# Editing a minibinder against a phage tail protein

How can a small protein grip a surface that is partly oily and partly charged? This site on a phage tail protein, built mostly from helices, mixes leucines, valine and tyrosines with arginines, lysine and glutamates. A binder has to cover the nonpolar patches without leaving buried polar groups short of partners.

Target sequence: MDISGIDPHTSTLHLKLPGSSEKIGLALELQSLTSDACQKVVEENQAAYAEAREKHGEIPKETYEEGGLKLYAATIVGWTWEKDASWGGEQLKFTKANVMKVLSKDFILRQVTEAANEQKRFFAKYAKGS

Starting binder, 63 residues: MSEEYKEFSLEELSSKGRELFRYMPFLSEDDFVDYVAQKLNVKLTPEVKKRLKEVYRESKARQ

Co-folded model of the target and the binder:
């Protein structure tokens, strides 16, 4: 195995009903938190936290939570809606605003958070038996 | 304005802190402690602060 060629690849997350293995018909394509796009959000969040501390003397919890939402939105690089899946009767276009809307559901954010922090999924093609 | 803090055993605090770390693993240690204290509405006594720093360090090491 050529170690110099081992880099994170994207990974598919099939969203499921909370507490179940039943897929709900939206699949997200995820990139590693180490990607340039995600690291840029980490940097932007650090700047936002510094600004909030300067203006308010502390960083409000809502500012931390918005930073988290922006980071996990950046891990999502595409999605696919199954024919019978929708959001309020629509299959939403892949846009930043729609990603933020979808992630605002707690059970979706929880699945994305867990998947994005499971580093091995971004290296699965290098694992034996893949 | 905020006049009441919630009381948690240190074990409860650790459990809730580990859960919150999963959502916010990108925070610095100090920002994590601040965030958790605000989220749980717990007073940042030296004892609470020490425990949350331990939670952060353990969670970061497992990453």
């Amino acid at each position: 195995m050529d170690i110099s060629g081992i880099d994170p690849h994207t990974s598919t997350l099939h969203l499921k009903l909370p507490g179940s293995s039943e897929k709900i018909g939206l699949a997200l394509e995820l990139q590693s938190l180490t990607s340039d796009a995600c690291q840029k959000v980490v940097e932007e969040n650090q700047a936002a936290y510094a600004e909030a501390r300067e203006k308010h003397g502390e960083i409000p919890k809502e500012t931390y939570e918005e930073g988290g939402l922006k980071l996990y939105a950046a891990t999502i690089v595409g999605w696919t809606w199954e024919k019978d899946a929708s959001w309020g009767g629509e299959q939403l276009k892949f846009t930043k605003a729609n990603v933020m809307k979808v992630l605002s559901k707690d059970f979706i954010l929880r699945q994305v958070t867990e998947a994005a922090n499971e580093q091995k999924r971004f290296f699965a093609k290098y694992a034996k038996g893949s | 304005m905020s006049e009441e803090y919630k009381e948690f055993s240190l074990e409860e605090l650790s459990s809730k802190g580990r859960e919150l770390f999963r959502y916010m693993p990108f925070l610095s240690e100090d920002d994590f402690v601040d965030y958790v204290a605000q989220k749980l509405n717990v007073k940042l006594t030296p004892e609470v602060k020490k425990r949350l720093k331990e939670v952060y360090r353990e969670s970061k090491a497992r990453q």

The binder meets the target with its first two helices and the loop between them. All structures and binding effects described here come from computation, not experiment. Each candidate carries edits to the baseline, the best binder so far, and is compared with it.

## E19D and D31L

Binder Glu19, in helix 1, forms a salt bridge with target Arg110. Asp31, in helix 2, pairs with target Arg53 and both packs against and hydrogen-bonds to Tyr64. What do E19D and D31L together do to binding strength?

Result: Predicted strength decreases, and the baseline stays. No reliable pose emerges. Removing the charge opposite Arg53 is a plausible cause, but this candidate cannot separate the edits.

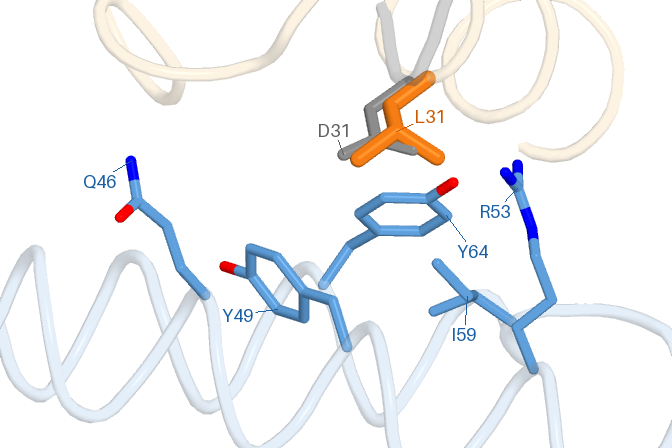
D31L near target Tyr49, Arg53 and Tyr64, with the old side chain gray, the new one orange and target residues blue. Dashes in these pictures mark polar contacts in a single prediction; only those that persist from model to model count as bonds in the text.

## L27Y and Y35I

Loop residue Leu27 rests on target Tyr49 and Tyr64. Tyr35, in helix 2, lies against target Lys61, Tyr64 and Glu65, hydrogen-bonding to the last. Does the L27Y, Y35I variant gain or lose affinity?

Result: It loses a great deal of predicted affinity, and the binder cannot be placed with confidence. Tyrosine may crowd position 27, while isoleucine lacks the reach and hydroxyl of Tyr35. Either could matter.

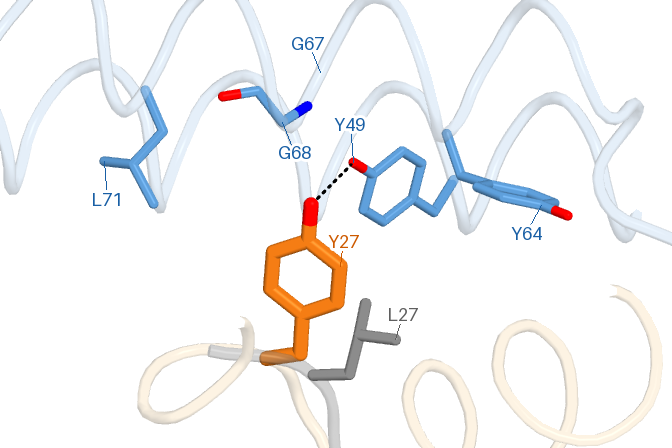
L27Y near target Tyr49, Tyr64 and Leu71.

## R22L

Arg22, in the binder's first helix, only grazes target Tyr72, Thr113 and Asn117. Does R22L tend to improve or spoil binding?

Result: It improves modelled binding, and R22L enters the baseline. The Leu22 backbone hydrogen-bonds to Tyr72, and binder Met24 gains contact with target Glu65. Shedding a long, charged side chain with little to do may let the helix settle closer.

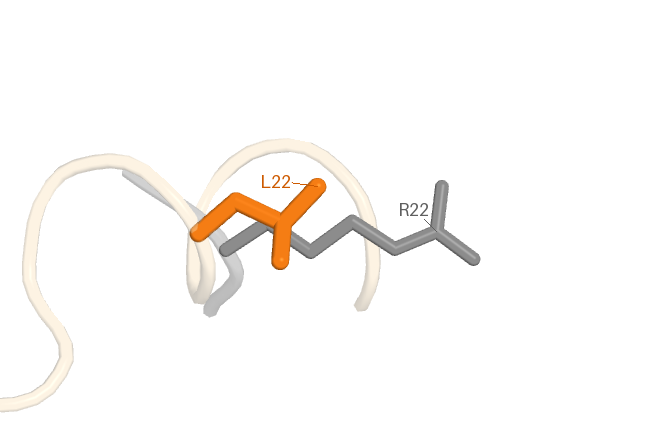
R22L, with no target residue close enough to be drawn.

## F26I and R51K

Phe26, in the binder's loop, contacts target Gly68 and Leu71. Arg51, in helix 3, has no lasting target contact. How do F26I and R51K affect binding strength?

Result: Computed strength falls, so neither is kept. Ile26 touches target Val42 and Leu71, while Lys51 makes no steady contact. Position 26 is the likelier cause because it lies in the interface.

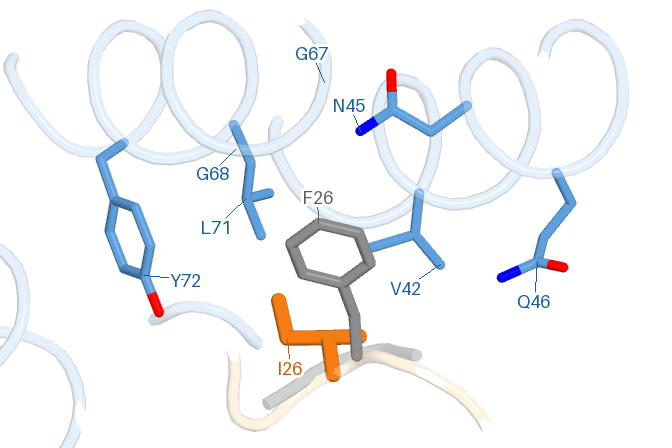
F26I near target Val42, Gly68 and Leu71.

## M24Q

Loop residue Met24 lies against target Tyr64, Glu65 and Gly68. Is affinity gained or lost with M24Q?

Result: Predicted affinity rises greatly, and M24Q joins the baseline. Gln24 hydrogen-bonds to the Tyr64 backbone. Binder Pro25 now meets target Tyr72 and Asp34 pairs with target Arg53, although Asp31 and Asp34 give up hydrogen bonds to Tyr64 and Tyr35 leaves Lys61. The gain may reflect this wider reseating as much as the new bond.

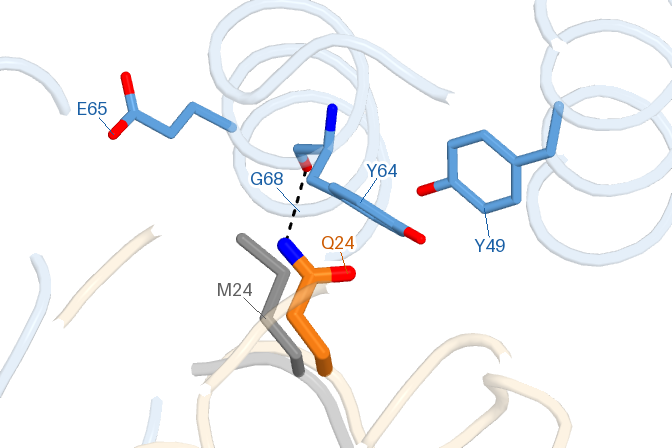
M24Q near target Tyr64, Glu65 and Gly68.

## Q38W

Gln38, in helix 2, hydrogen-bonds to the backbone of target Ile59 and Lys61 and leans on Tyr64. Does Q38W help or harm binding?

Result: It harms modelled binding severely. Trp38 packs against Lys61 and Glu65 without those backbone bonds, and binder Tyr23, Pro25 and Phe26 each lose packing. New hydrogen bonds elsewhere do not compensate. A bulky ring seems a poor substitute for an amide that satisfies the target's loop.

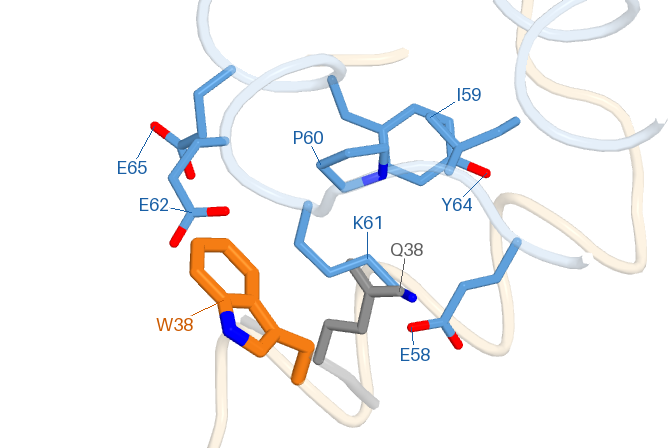
Q38W near target Ile59, Lys61 and Glu65.

## Q24T

Binder Gln24 hydrogen-bonds to the backbone of target Tyr64. What is the impact of Q24T on binding strength?

Result: Predicted strength drops sharply, with no trustworthy pose. Threonine is also polar, but it is short and branches next to the backbone, so it may fail to span the gap or may distort the loop.

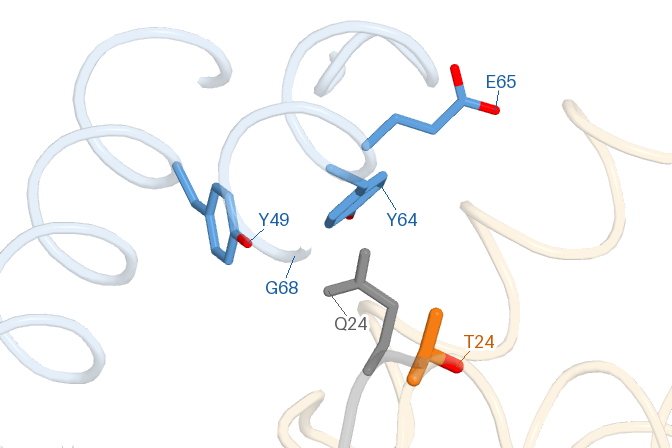
Q24T near target Tyr49, Tyr64 and Glu65.

## F26I alone

In the current baseline, Phe26 sits against target Leu33, Val42 and Leu71. Does F26I by itself gain or lose affinity?

Result: It loses much of its computed affinity. Ile26 keeps Val42 and Leu71 but misses Leu33, and binder Asp34 parts from target Arg53. Isoleucine is hydrophobic, so the trouble is probably its shape.

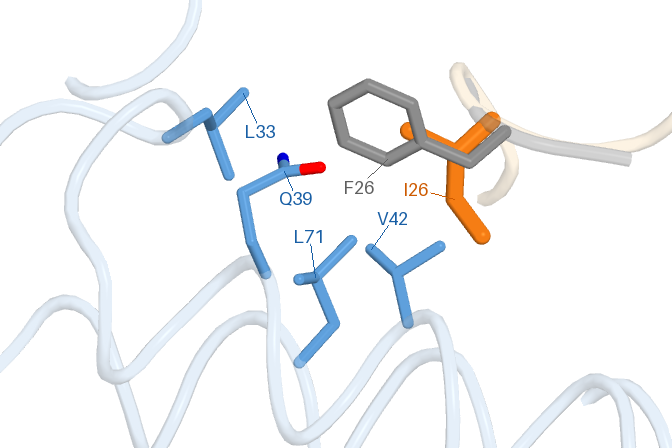
F26I near target Leu33, Val42 and Leu71.

## Y23V

Tyr23, in helix 1, covers target Leu109 and Thr113. Is binding improved or spoiled by Y23V?

Result: Modelled binding is badly spoiled. Val23 merely brushes target Gly68, Tyr72 and Thr113. Binder Pro25 loses target Tyr72, though Gln24 finds a hydrogen bond to Tyr49. Valine appears too small to cover this surface.

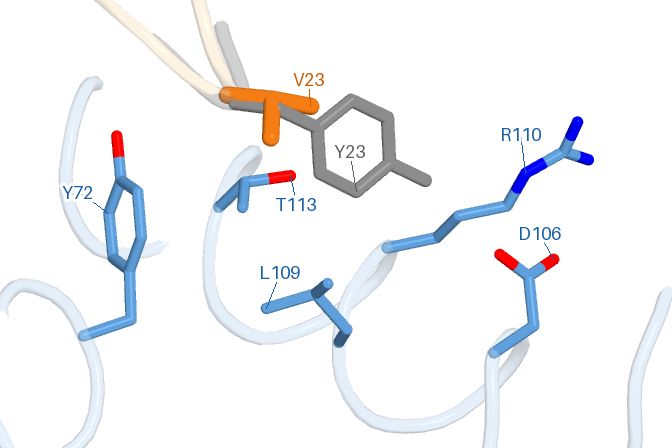
Y23V near target Tyr72, Leu109 and Thr113.

## F26G

F26G removes the binder ring that contacts target Leu33, Val42 and Leu71. What happens to binding strength?

Result: Predicted strength decreases. The packing disappears, and the Gly26 backbone hydrogen-bonds to target Gln46. The penalty is smaller than with isoleucine, so lost packing cannot be the whole story. Glycine may let the loop adjust where isoleucine constrains it.

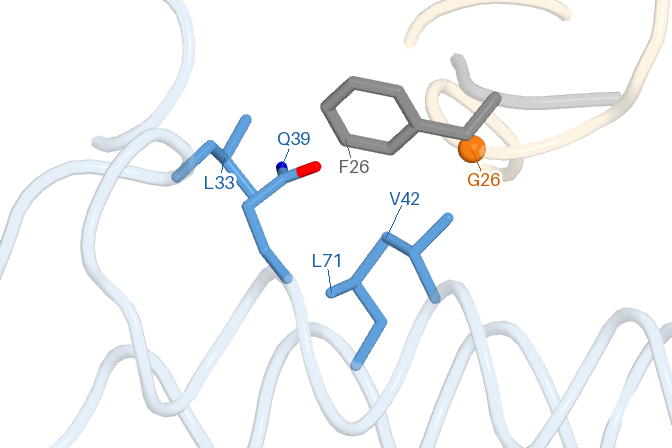
F26G near target Leu33, Val42 and Leu71.

## L27F

Binder Leu27 nestles against target Tyr49 and Tyr64. Does the L27F variant lose or gain affinity?

Result: It suffers a large predicted loss. Phe27 touches the same tyrosines, and binder Asp31 and Tyr35 gain contacts, but Asp34 loses its salt bridge to target Arg53. The contacts do not clearly explain so large a drop, though a ring may be too bulky here.

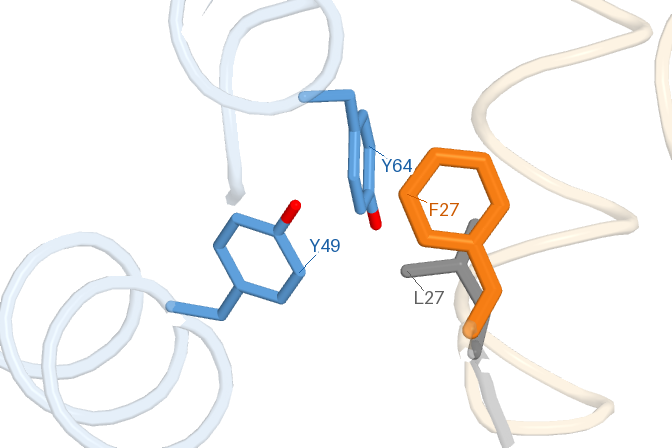
L27F beside target Tyr49 and Tyr64.

## Q24F

Q24F replaces the binder amide that bonds to the backbone of target Tyr64 with an aromatic ring. Does this tend to improve or spoil binding?

Result: It seems to do neither in the model, and Gln24 stays. Phe24 packs against Tyr64, Glu65 and Gly68, and the neighbouring contacts largely revert to those seen with methionine. The glutamine's hydrogen bond is evidently dispensable, though the contacts leave unclear why phenylalanine matches glutamine when methionine does not.

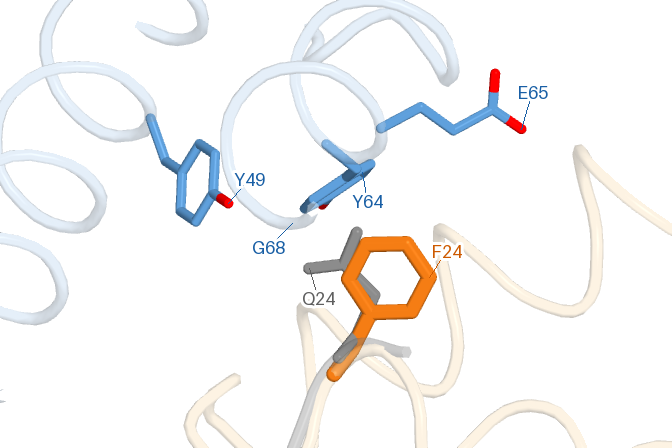
Q24F near target Tyr64, Glu65 and Gly68.

## F26L

Binder Phe26 occupies the patch formed by target Leu33, Val42 and Leu71. How does F26L affect binding strength?

Result: Computed strength is essentially unaffected, and the baseline stands. Leu26 reaches the same residues, including the Leu33 that isoleucine misses. Branching farther from the backbone probably helps it fit, and an aromatic ring appears unnecessary.

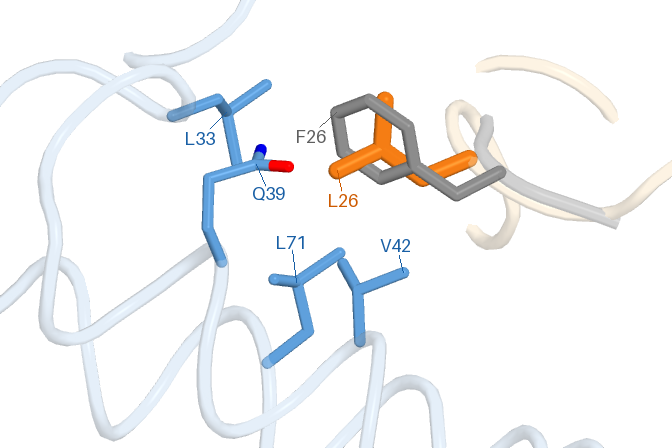
F26L near target Leu33, Val42 and Leu71.

## F26Y and S28K

F26Y adds a hydroxyl to the binder ring lying on target Leu33, Val42 and Leu71. S28K changes a loop serine with no steady target contact. Does the pair gain or lose affinity?

Result: It gains predicted affinity, and both edits enter the baseline. Tyr26 keeps the packing, hydrogen-bonds to target Gln39 and bonds through its backbone to Gln46, which Lys28 only grazes. Binder Tyr23 also gains packing on target Arg110, and Asp31 on Ile59. A hydroxyl with a partner at the edge of a nonpolar patch is an appealing explanation, but neither edit is tested alone.

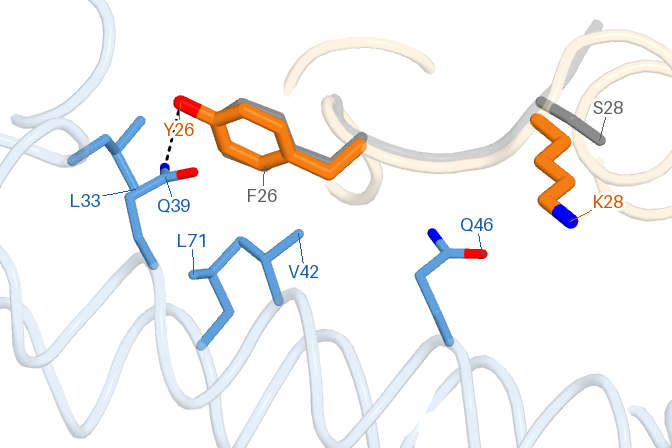
F26Y and S28K near target Leu33, Gln39, Val42, Gln46 and Leu71.

## Y23H and Q38N

Binder Tyr23 now rests on target Leu109 and Arg110, while Gln38 bonds to the backbone of target Ile59 and Lys61 and touches Tyr64. Do Y23H and Q38N help or harm binding?

Result: They harm modelled binding greatly. His23 still contacts Leu109, along with Thr113, but Asn38 scarcely reaches Lys61. An amide one carbon shorter probably cannot make the backbone bonds, although the smaller ring at 23 may share the blame.

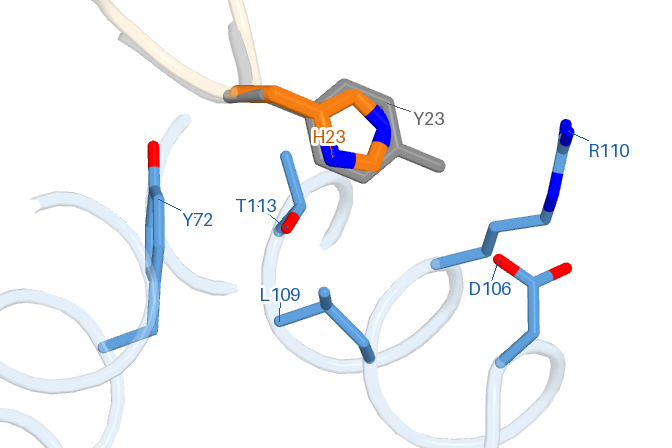
Y23H near target Leu109, Arg110 and Thr113.

## E19D alone

Binder Glu19 pairs with target Arg110. What does E19D by itself do to binding strength?

Result: Predicted strength is about the same, so Glu19 stays. Asp19 keeps the salt bridge, and binder Tyr23 adds a hydrogen bond to Arg110. The flexible arginine seems to accommodate either acid. This points toward D31L as the cause of the first candidate's loss, though the baseline has since changed.

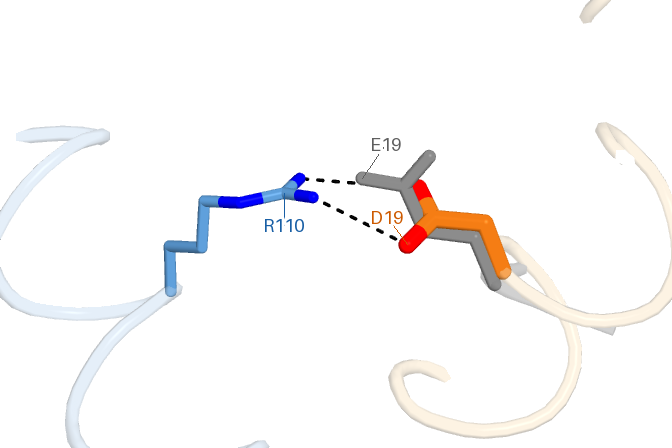
E19D beside target Arg110.

## Q24F with Tyr26 and Lys28 in place

Binder Gln24 still bonds to the backbone of target Tyr64. Does Q24F gain or lose affinity on this baseline?

Result: The prediction shows neither gain nor loss, and glutamine is retained. Phe24 again covers Tyr64, Glu65 and Gly68, while contacts from binder helix 2 rearrange around Tyr64. Broad packing seems able to stand in for the hydrogen bond.

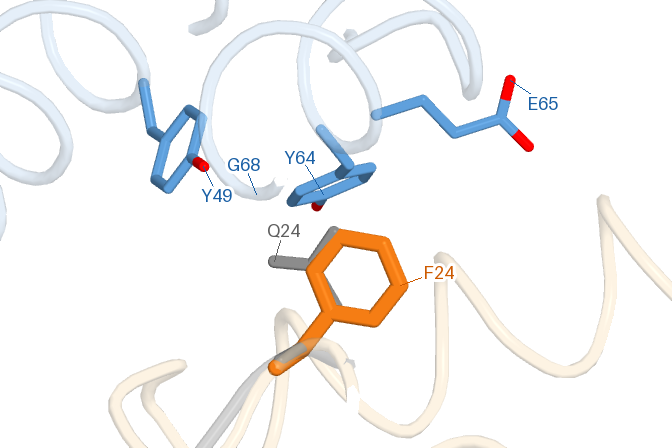
Q24F near target Tyr49, Tyr64, Glu65 and Gly68.

## L22K and L27F

Binder Leu22 bonds through its backbone to target Tyr72 and Asn117 and packs against the latter. Leu27 contacts target Tyr49 and Tyr64. Do L22K and L27F improve or spoil binding?

Result: They spoil computed binding markedly. Lys22 keeps the backbone bonds but not the packing. Phe27 keeps its tyrosines, while binder Tyr26 loses target Leu71. L27F alone was very costly on an earlier baseline and may account for this, leaving lysine's effect uncertain.

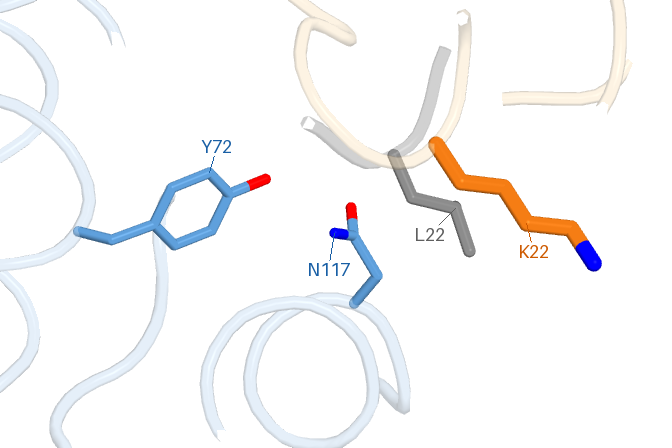
L22K near target Tyr72 and Asn117.

## Y26L and D34W

Binder Tyr26 packs against target Leu33, Val42 and Leu71 and hydrogen-bonds to Gln39 and Gln46. Asp34, in helix 2, pairs with target Arg53. How do Y26L and D34W affect binding strength?

Result: Predicted strength falls steeply, and neither is kept. Leu26 retains only Val42 and Leu71. Trp34 trades the salt bridge for packing on target Glu58 and Tyr64 and a bond to the Ile59 backbone. Leucine earlier matched phenylalanine at 26, which casts suspicion on tryptophan's bulk, but the loss of tyrosine's hydrogen bonds could also count.

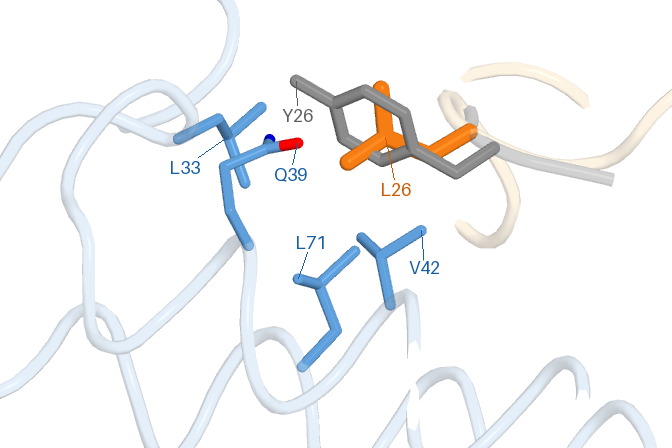
Y26L near target Leu33, Gln39, Val42 and Leu71.

## What does this target want from a binder?

The best design carries R22L, M24Q, F26Y and S28K. It is predicted to bind far better than the start, with a confidently modelled interface.

Final sequence: MSEEYKEFSLEELSSKGRELFLYQPYLKEDDFVDYVAQKLNVKLTPEVKKRLKEVYRESKARQ

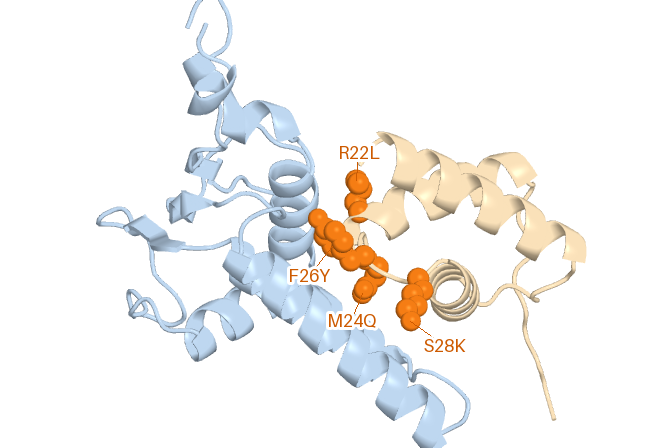
The final complex, with the target pale blue, the binder pale orange and side chains that differ from the start as orange spheres.

The predictions favor a closely fitted binder loop. Position 24 takes glutamine or phenylalanine beside target Tyr64. Position 26 suits phenylalanine or leucine on target Leu33, Val42 and Leu71, and the best design uses tyrosine, bonded to Gln39 and accompanied by Lys28. Position 27 favors leucine against target Tyr49 and Tyr64.

In helix 1, the predictions favor leucine over arginine at 22 and tyrosine at 23, covering target Leu109. Either acid at 19 pairs with target Arg110. In helix 2, they favor glutamine at 38 to reach the backbone of target Ile59 and Lys61. The best design also keeps Asp31 and Asp34 facing target Arg53, Tyr35 on Tyr64, and Lys39 paired with Glu65, though none of these is tested alone.

The edits to avoid, by these predictions, are those that put β-branched residues at 23, 24 or 26, glycine at 26, an aromatic ring at 27 or tryptophan at 38. Here shape and reach appear to count for more than added hydrophobic bulk.